# A minibinder against bacterial cyclic pyranopterin monophosphate synthase

The target is bacterial cyclic pyranopterin monophosphate synthase.

Target sequence: MELSHVDENGAKMVDVGEKSATKRTAVARGEIKTKPETIILLTNKETPKGDVLNTARVAGIMAAKNTSSLIPMCHNVPLDNVKIEFEIGRDKVVVTATAVATYKTGVEMEALVAVSVASLTIYDMLKAVDKSMVIGEICLLKKEGGKSGIYERV

Starting binder sequence: SKKAIIRILKRVAEGDEYNEIMEVEFYIDETEAMIENREKMPATEDNKDYIKGLKKALKKNKEKLKRLQQ

Co-folded model of the target and the binder:
């Protein structure tokens, strides 16, 4: 077991100078548990702060592009695309982010950051009507394109 | 940026549906802003490599936008 961000002097960034750029894809997922009544307001677009989902989508995309500013040991990755999708359940919103780049390191942190910030944005915009919401189950579903091969959550 | 978010939400409020074209336009705008800001920073090897990657991503997205608008 080896920690790629740590050396004999503590933390360091991953050395990418010896790696070739390859297509990198990562998919992350999270959810916001809500009251069913909150979902009804969301789907009818009767929320106090306008279009919640589109605001969250844009916020998540912006955050993914700025991941290196938020996560100190992440490289600046020039993303090709970040797509954010929402699935509306009876008492939850499922957030899925797919990040794609052609680069020397993976984009799993960009996908995770996108989900996290989109989820926080949903929380922020709905908190006046539902203070009980819980953001959770933020995890990586899939990554591919690096030397370590494909990871896929079961 | 906050201004880019407000622009998209204003278009949706005016009747436009958020779609792949608007998403790609937003991504292009943000990538161009990042390139502009990075070009003002020291020309380290890392910064040059990052800018090169951003320019490649920008080109891909501009080509995608053309295909979507045909």

The structures and binding effects described here, however plausible, are computed predictions and have not been measured.

## Binder helix 1

The first mutant, V12M, leaves predicted binding essentially unchanged. Methionine gives binder helix 1 a longer, more flexible side chain than valine, but neither this mutant nor the starting design can be placed reliably on the target. The starting design remains the reference, the best design so far and the one from which each new mutant is made.

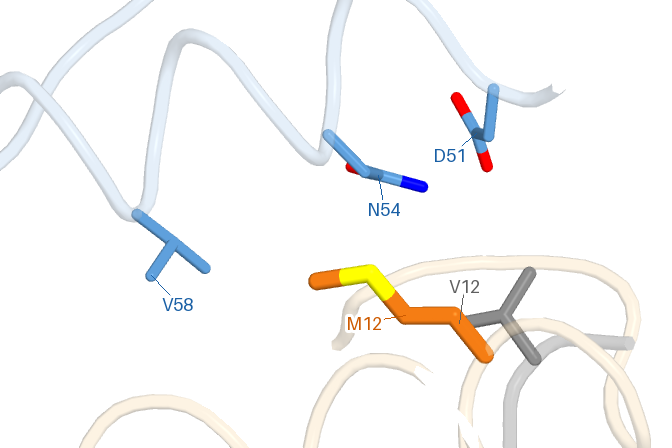
V12M is shown with target Asp51, Asn54 and Val58, with the old side chain in gray, the new one in orange and target residues in blue. Dashes in these pictures mark polar contacts in a single prediction; the text follows the consensus of the predictions, so the two can differ.

L9M, about a turn away on the same helix, is predicted to be neutral. One nonpolar side chain replaces another of similar size, and there is still no dependable binding mode whose contacts could be compared. The mutation is set aside.

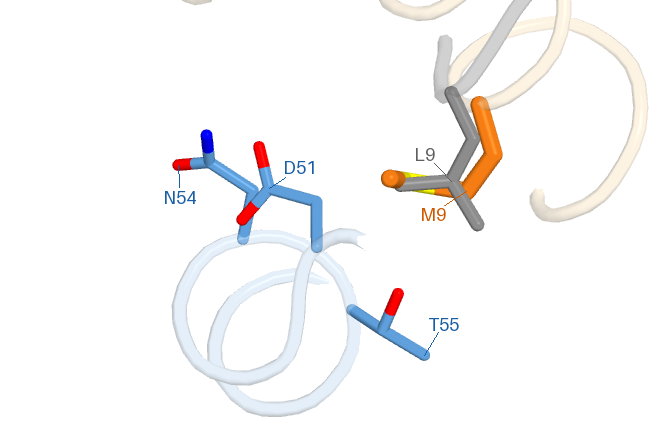
L9M is shown with target Asp51, Asn54 and Thr55.

## Binder helix 3 and the loop after helix 1

With K56E+K60R, predicted binding is improved. The binder now takes up a defined position, in which Arg60 on its third helix forms a salt bridge with Asp80 on a target strand, while binder Glu56 has no consistent partner. Arginine's flat guanidinium group is well suited to pairing with a carboxylate, but the effects of the two mutations cannot be separated. Both enter the reference.

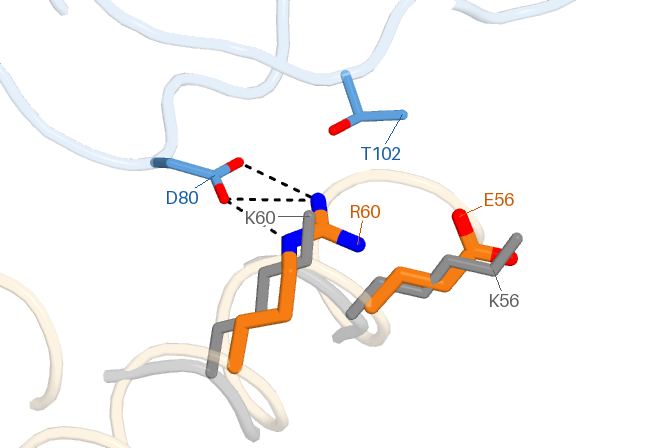
K56E+K60R is shown with target Asp80 and Thr102.

Computed binding goes down with Y18A. In the reference, Tyr18 reaches from a binder loop to lie against Asn54 and Arg57 on a target helix. Cutting it back to a methyl group leaves the binding mode uncertain, which suggests that the broad ring helps to locate the binder. Tyr18 is retained.

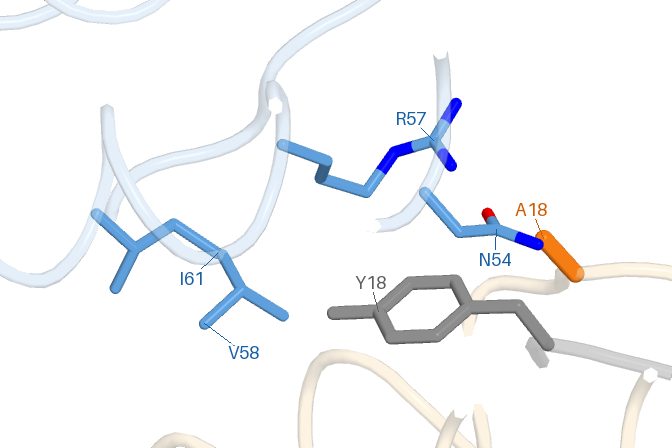
Y18A is shown with target Asn54, Arg57, Val58 and Ile61.

D16E is computed to be favorable and joins the reference. It lengthens an acidic side chain in the same binder loop by one methylene group. Neither Asp16 nor Glu16 keeps up a contact with the target, so the contacts do not explain the gain.

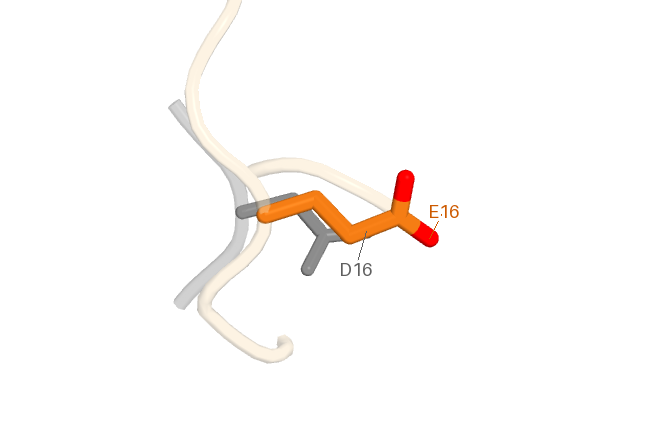
D16E is shown with no target residue close enough to be drawn.

## Binder helices 1 and 2 along the target helix

The mutant V12N+E30H is predicted to be strongly deleterious. Binder Val12 only grazes target Asp51 and Asn54, whereas Asn12 rests on target Gly50. Binder His30 lies against target Lys65, as Glu30 does.

Elsewhere, binder Tyr27 gains a hydrogen bond to the backbone of target Lys83, but binder Leu9 leaves target Thr55, and the salt bridge from binder Asp49 to target Lys104 breaks. Such scattered changes suggest a shift in how the binder sits, for which either mutation could be responsible. Neither is kept.

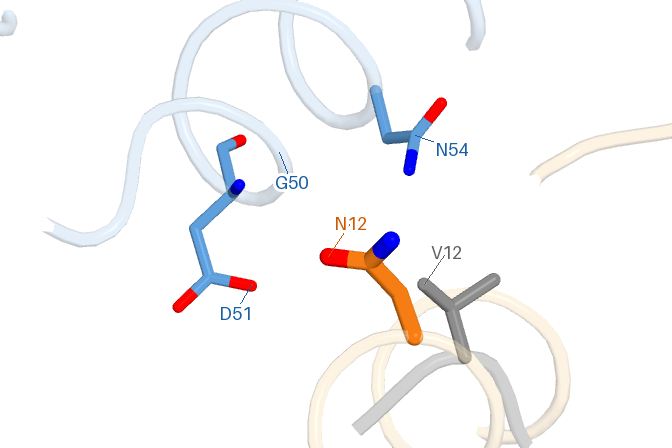
V12N is shown with target Gly50, Asp51 and Asn54.

## Binder helix 3 on the target loop and strand

Predicted binding is reduced by Y50F. Binder Tyr50 covers the target loop residues Asn76, Val77 and Pro78, and phenylalanine covers the same ones, although a salt bridge between binder Glu23 and target Lys83 disappears. The tyrosine hydroxyl seems to matter, but the local contacts do not show why. The reference keeps Tyr50.

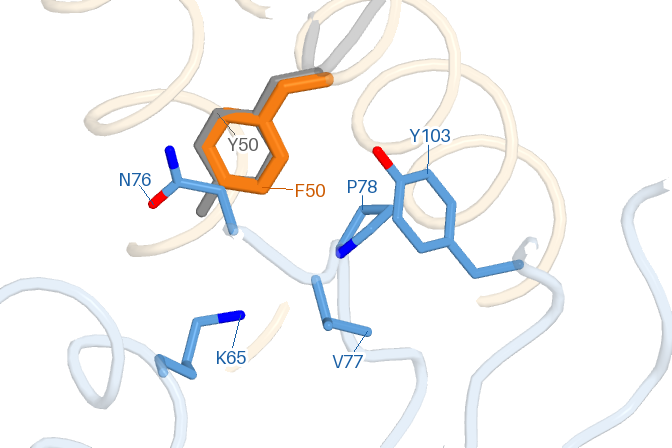
Y50F is shown with target Lys65, Asn76, Val77, Pro78 and Tyr103.

Y50W sends computed binding sharply down. Where tyrosine fits against the target loop, tryptophan yields no reliable complex, perhaps because its fused rings are too wide for the site. Together with the phenylalanine mutant, this implies that aromatic character alone is insufficient, and tyrosine stays.

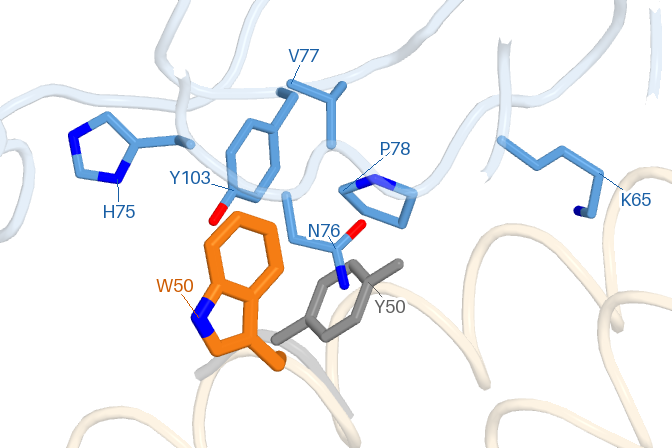
Y50W is shown with target Lys65, His75, Asn76, Val77, Pro78 and Tyr103.

R60Q+N61L is computed to be highly unfavorable and is discarded. The reference holds target Asp80 in two ways, by a salt bridge from binder Arg60 and by a hydrogen bond from binder Asn61 to its backbone. Glutamine lacks the charge, and the leucine side chain cannot form hydrogen bonds. Either loss, or both, could explain why the mutant has no well-defined position on the target.

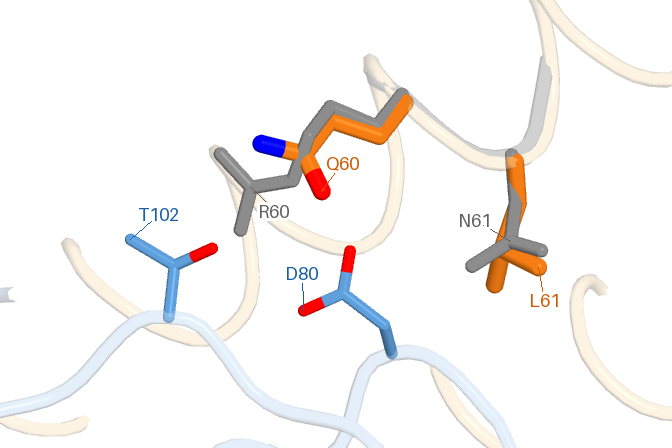
R60Q+N61L is laid onto the reference pose, with target Asp80 and Thr102.

## Binder positions 18 and 30

For Y18V+E30S, predicted binding is greatly reduced. Binder Val18 still meets target Asn54 but lacks the tyrosine's contact with target Arg57. Binder Ser30 keeps the glutamate's contact with target Lys65, adds a hydrogen bond to it and also touches target Met62. In addition, binder Val12 settles against target Asp51, and binder Glu23 forms a salt bridge with target Arg57.

New contacts thus need not make a better design. Loss of the ring is a plausible cause, given Y18A, but this pair does not isolate it. The reference is unaltered.

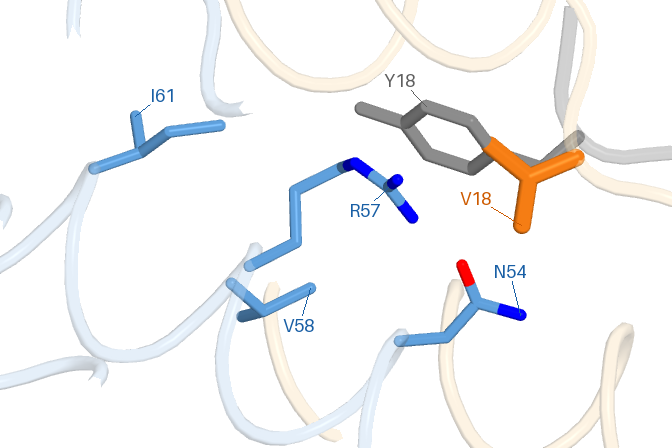
Y18V is shown with target Asn54, Arg57, Val58 and Ile61.

E30Q is predicted to be strongly deleterious. Binder Glu30 lies against target Lys65, and replacing it with its neutral amide leaves no trustworthy binding mode. The reference shows no salt bridge here, but a side chain this long may be easier to accommodate beside lysine when it carries a negative charge. The mutation is dropped.

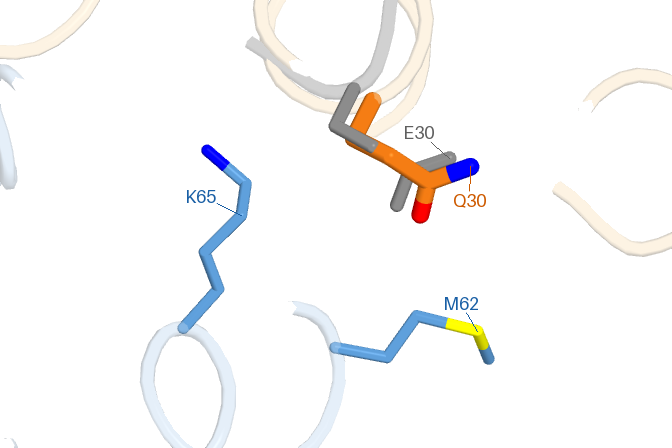
E30Q is shown with target Met62 and Lys65.

## Nonpolar side chains on binder helices 1 and 3

Computed binding goes far down with L9M+A57P. In the reference, binder Leu9 touches target Thr55 and binder Ala57 sits against target Asp80; the mutant cannot be positioned reliably. Proline lacks the backbone amide hydrogen that a helix uses, so it may distort helix 3 about a turn before Arg60 and Asn61. That remains an inference from a double mutant, which is not carried forward.

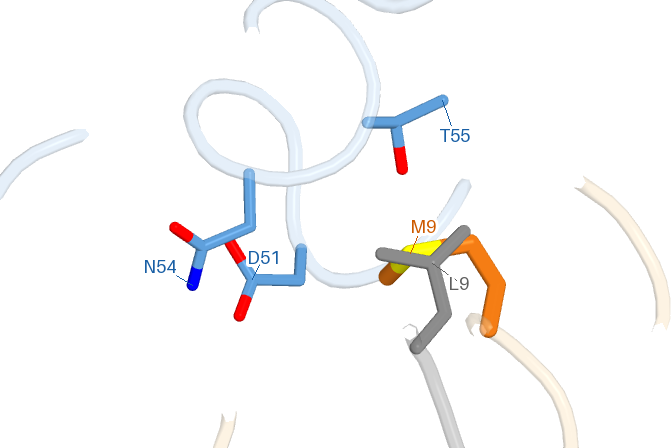
L9M is shown with target Asp51, Asn54 and Thr55.

A57L is computed to be very unfavorable. Leucine is comfortable in helices, yet putting it in place of the methyl group that meets target Asp80 also leaves the complex ill defined. A reasonable reading of both substitutions is that position 57 needs a residue that is small as well as compatible with a helix. Ala57 stays.

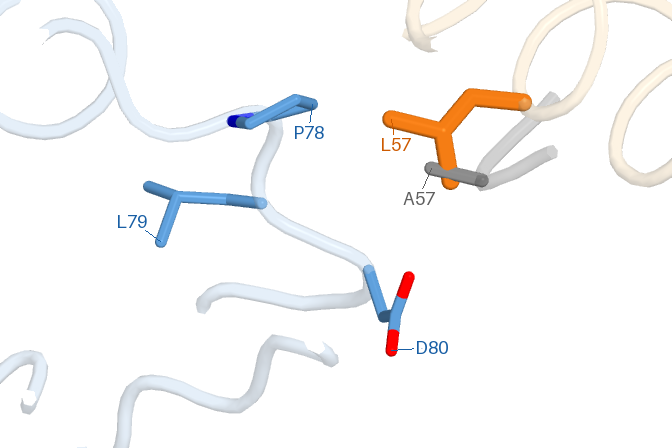
A57L is shown with target Pro78, Leu79 and Asp80.

L9M+V12M is predicted to be beneficial and becomes the reference. Binder Met9 takes over the leucine's contact with target Thr55, while binder Met12 brushes target Asn54 and Val58 instead of Asp51 and Asn54. Binder Glu23 gains a contact with target Ile61, and binder Ile5 loses one with target Val58.

Flexible methionines may adapt better to this helical surface, though the contacts offer no decisive reason. Each mutation alone is computed to be neutral in the starting design, which lacks a defined binding mode, so the gain could depend on the pairing or on the mutations acquired since.

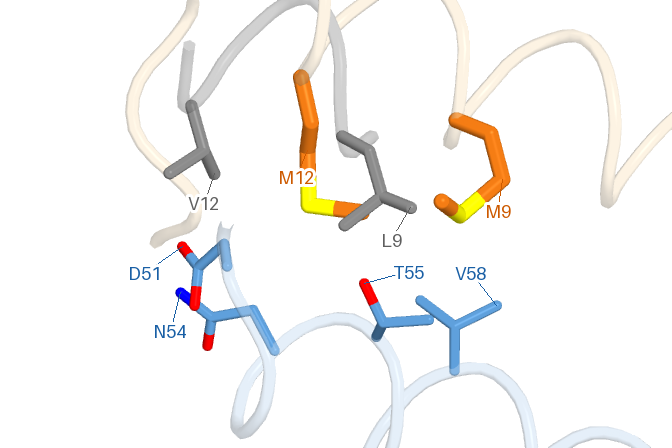
L9M+V12M is shown with target Asp51, Asn54, Thr55 and Val58.

## Binder helix 2 around target Met62

With E30S alone, computed binding goes up. In the current reference, binder Glu30 lies against both Met62 and Lys65 of the target. Serine preserves these contacts and adds a hydrogen bond to Lys65, so a short hydroxyl-bearing side chain appears to fit better than the longer ones tried here. The result also points toward Y18V as the liability in the earlier pair, although the backgrounds differ. Ser30 enters the reference.

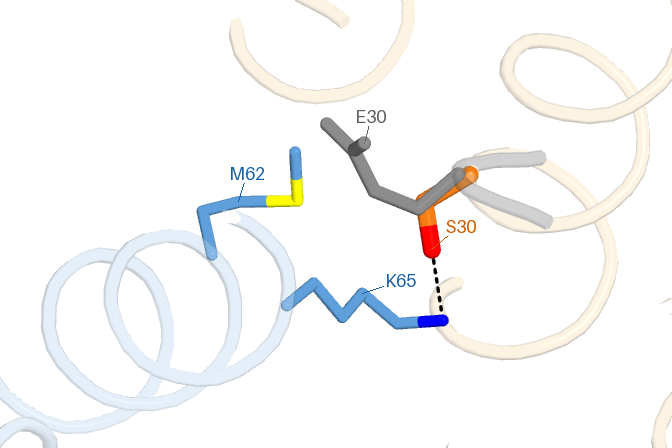
E30S is shown with target Met62 and Lys65.

F26W greatly reduces predicted binding. Binder Phe26 occupies a hydrophobic patch formed by target Val58, Ile61 and Met62, and tryptophan meets the same residues. Around it, binder Ser30 loses touch with target Met62, and binder Thr31 loses its hydrogen bond to target Lys65.

Binder Tyr27 picks up contacts with target Lys65 and Val82, and binder Arg38 forms a hydrogen bond to target Asn76, but these do not compensate. The larger ring probably changes the seating of helix 2, and Phe26 is retained.

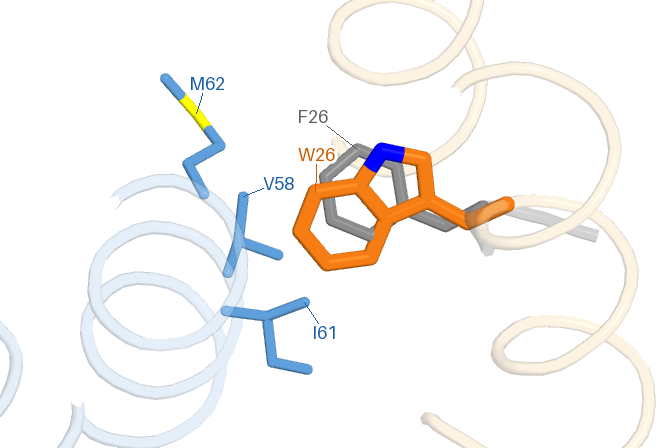
F26W is shown with target Val58, Ile61 and Met62.

## The binder loop and its neighbors

Predicted binding is about the same with N19D. Neither asparagine nor aspartate at this binder loop position engages the target consistently, which fits the lack of response to an added negative charge. The reference keeps Asn19.

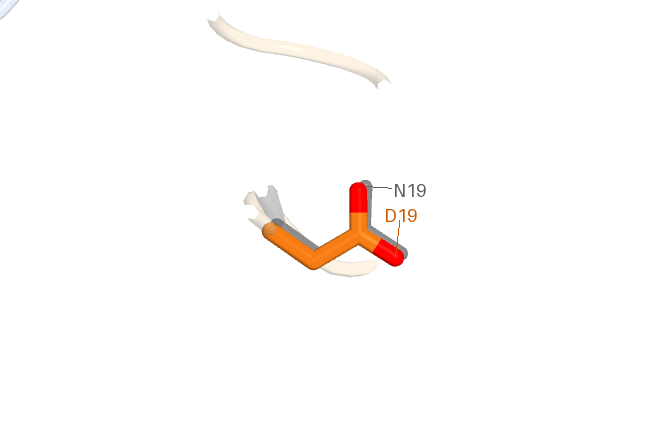
N19D is shown with no target residue near enough to be drawn.

A13N+Y18Q is computed to be strongly unfavorable. Binder Ala13 has no regular target partner in the reference, whereas Tyr18 lies across target Asn54 and Arg57, and the mutant has no clear binding mode. A contribution from A13N cannot be excluded, but alanine, valine and glutamine at position 18 all accompany weaker predicted binding, consistent with a need for the ring. Neither mutation is adopted.

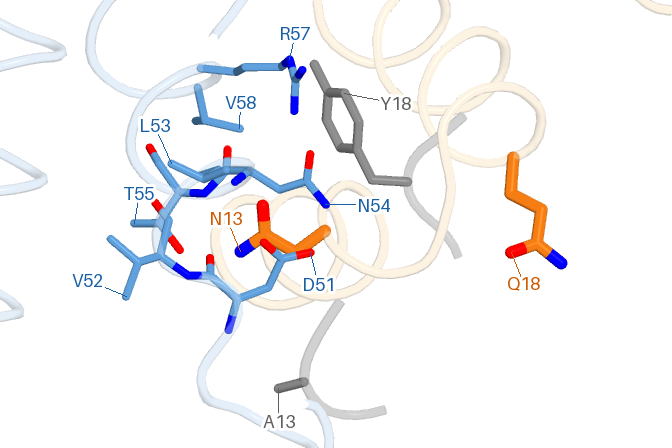
A13N+Y18Q is laid onto the reference pose, with target residues including Asp51, Asn54, Arg57 and Val58.

## Binder position 50 on the target loop

Y50F, now made in the reference carrying Met9, Met12 and Ser30, takes computed binding steeply down. Binder Tyr50 still covers target Asn76, Val77 and Pro78, but this time the phenylalanine mutant gives no reliable complex. The preference for tyrosine holds in both backgrounds, although no contact accounts for the role of its hydroxyl. The mutation is rejected.

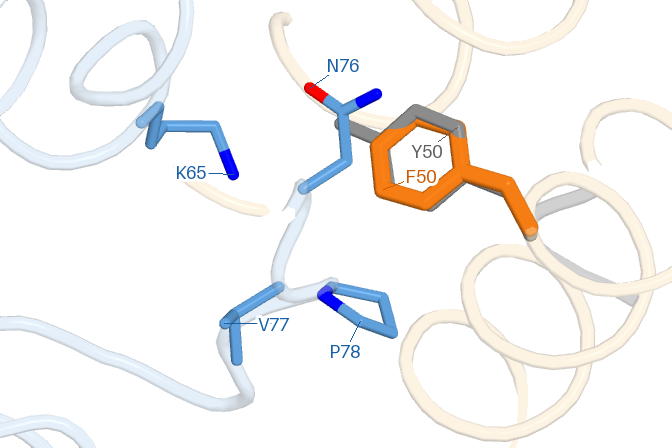
Y50F is shown with target Lys65, Asn76, Val77 and Pro78.

## The interface as a whole

The best design overall is L9M+V12M+D16E+E30S+K56E+K60R. Its predicted binding is greatly improved over the start, and its interface is modelled with confidence.

Final binder sequence: SKKAIIRIMKRMAEGEEYNEIMEVEFYIDSTEAMIENREKMPATEDNKDYIKGLKEALKRNKEKLKRLQQ

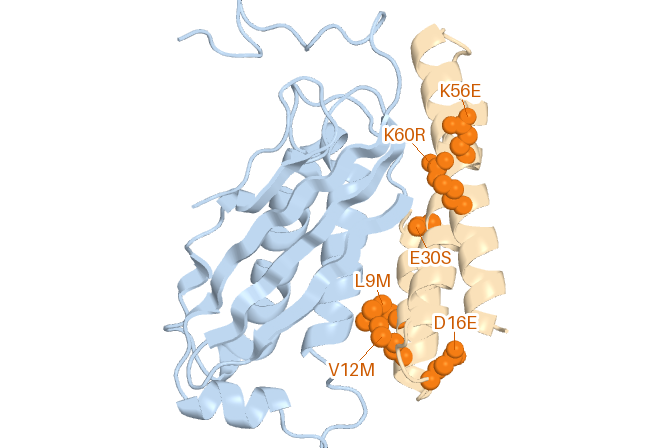
The final complex is shown with the target in pale blue, the binder in pale orange and the side chains that differ from the start as orange spheres.

Along the target helix, the predictions favor a largely nonpolar binder surface. From helix 1, Ile5 meets target Val58 and Met62 in the final model, Ile8 meets Val58, and Met9 and Met12 meet Thr55 and Asn54, respectively. Binder position 18 is best served by a tyrosine across target Asn54 and Arg57, and position 26 by a phenylalanine on target Val58, Ile61 and Met62. Around target Lys65, the favored design has small hydrogen-bonding side chains, Ser30 and Thr31, with Met34 alongside.

Binder Glu23 and Tyr27 span the target helix and strand. Both touch target Ile61, with the glutamate forming a salt bridge to target Lys83 and the tyrosine contacting target Asn81 and hydrogen bonding to the backbone of Val82.

On binder helix 3, the predictions favor Tyr50 over the target loop from Asn76 to Pro78, accompanied by Leu54 on target Pro78 and by Asp49 paired with target Lys104. Target Asp80 is best met by a small Ala57, a positively charged Arg60 and an Asn61 that bonds to its backbone. Binder Glu16 is also favored, without an evident contact, while Glu56 is never tested apart from Arg60.

In the binder, the predictions argue against removing the ring at position 18, enlarging it at 26, placing glutamine at 30, exchanging Tyr50 for phenylalanine or tryptophan, introducing bulk or probably proline at 57, and giving up Arg60 and Asn61 together.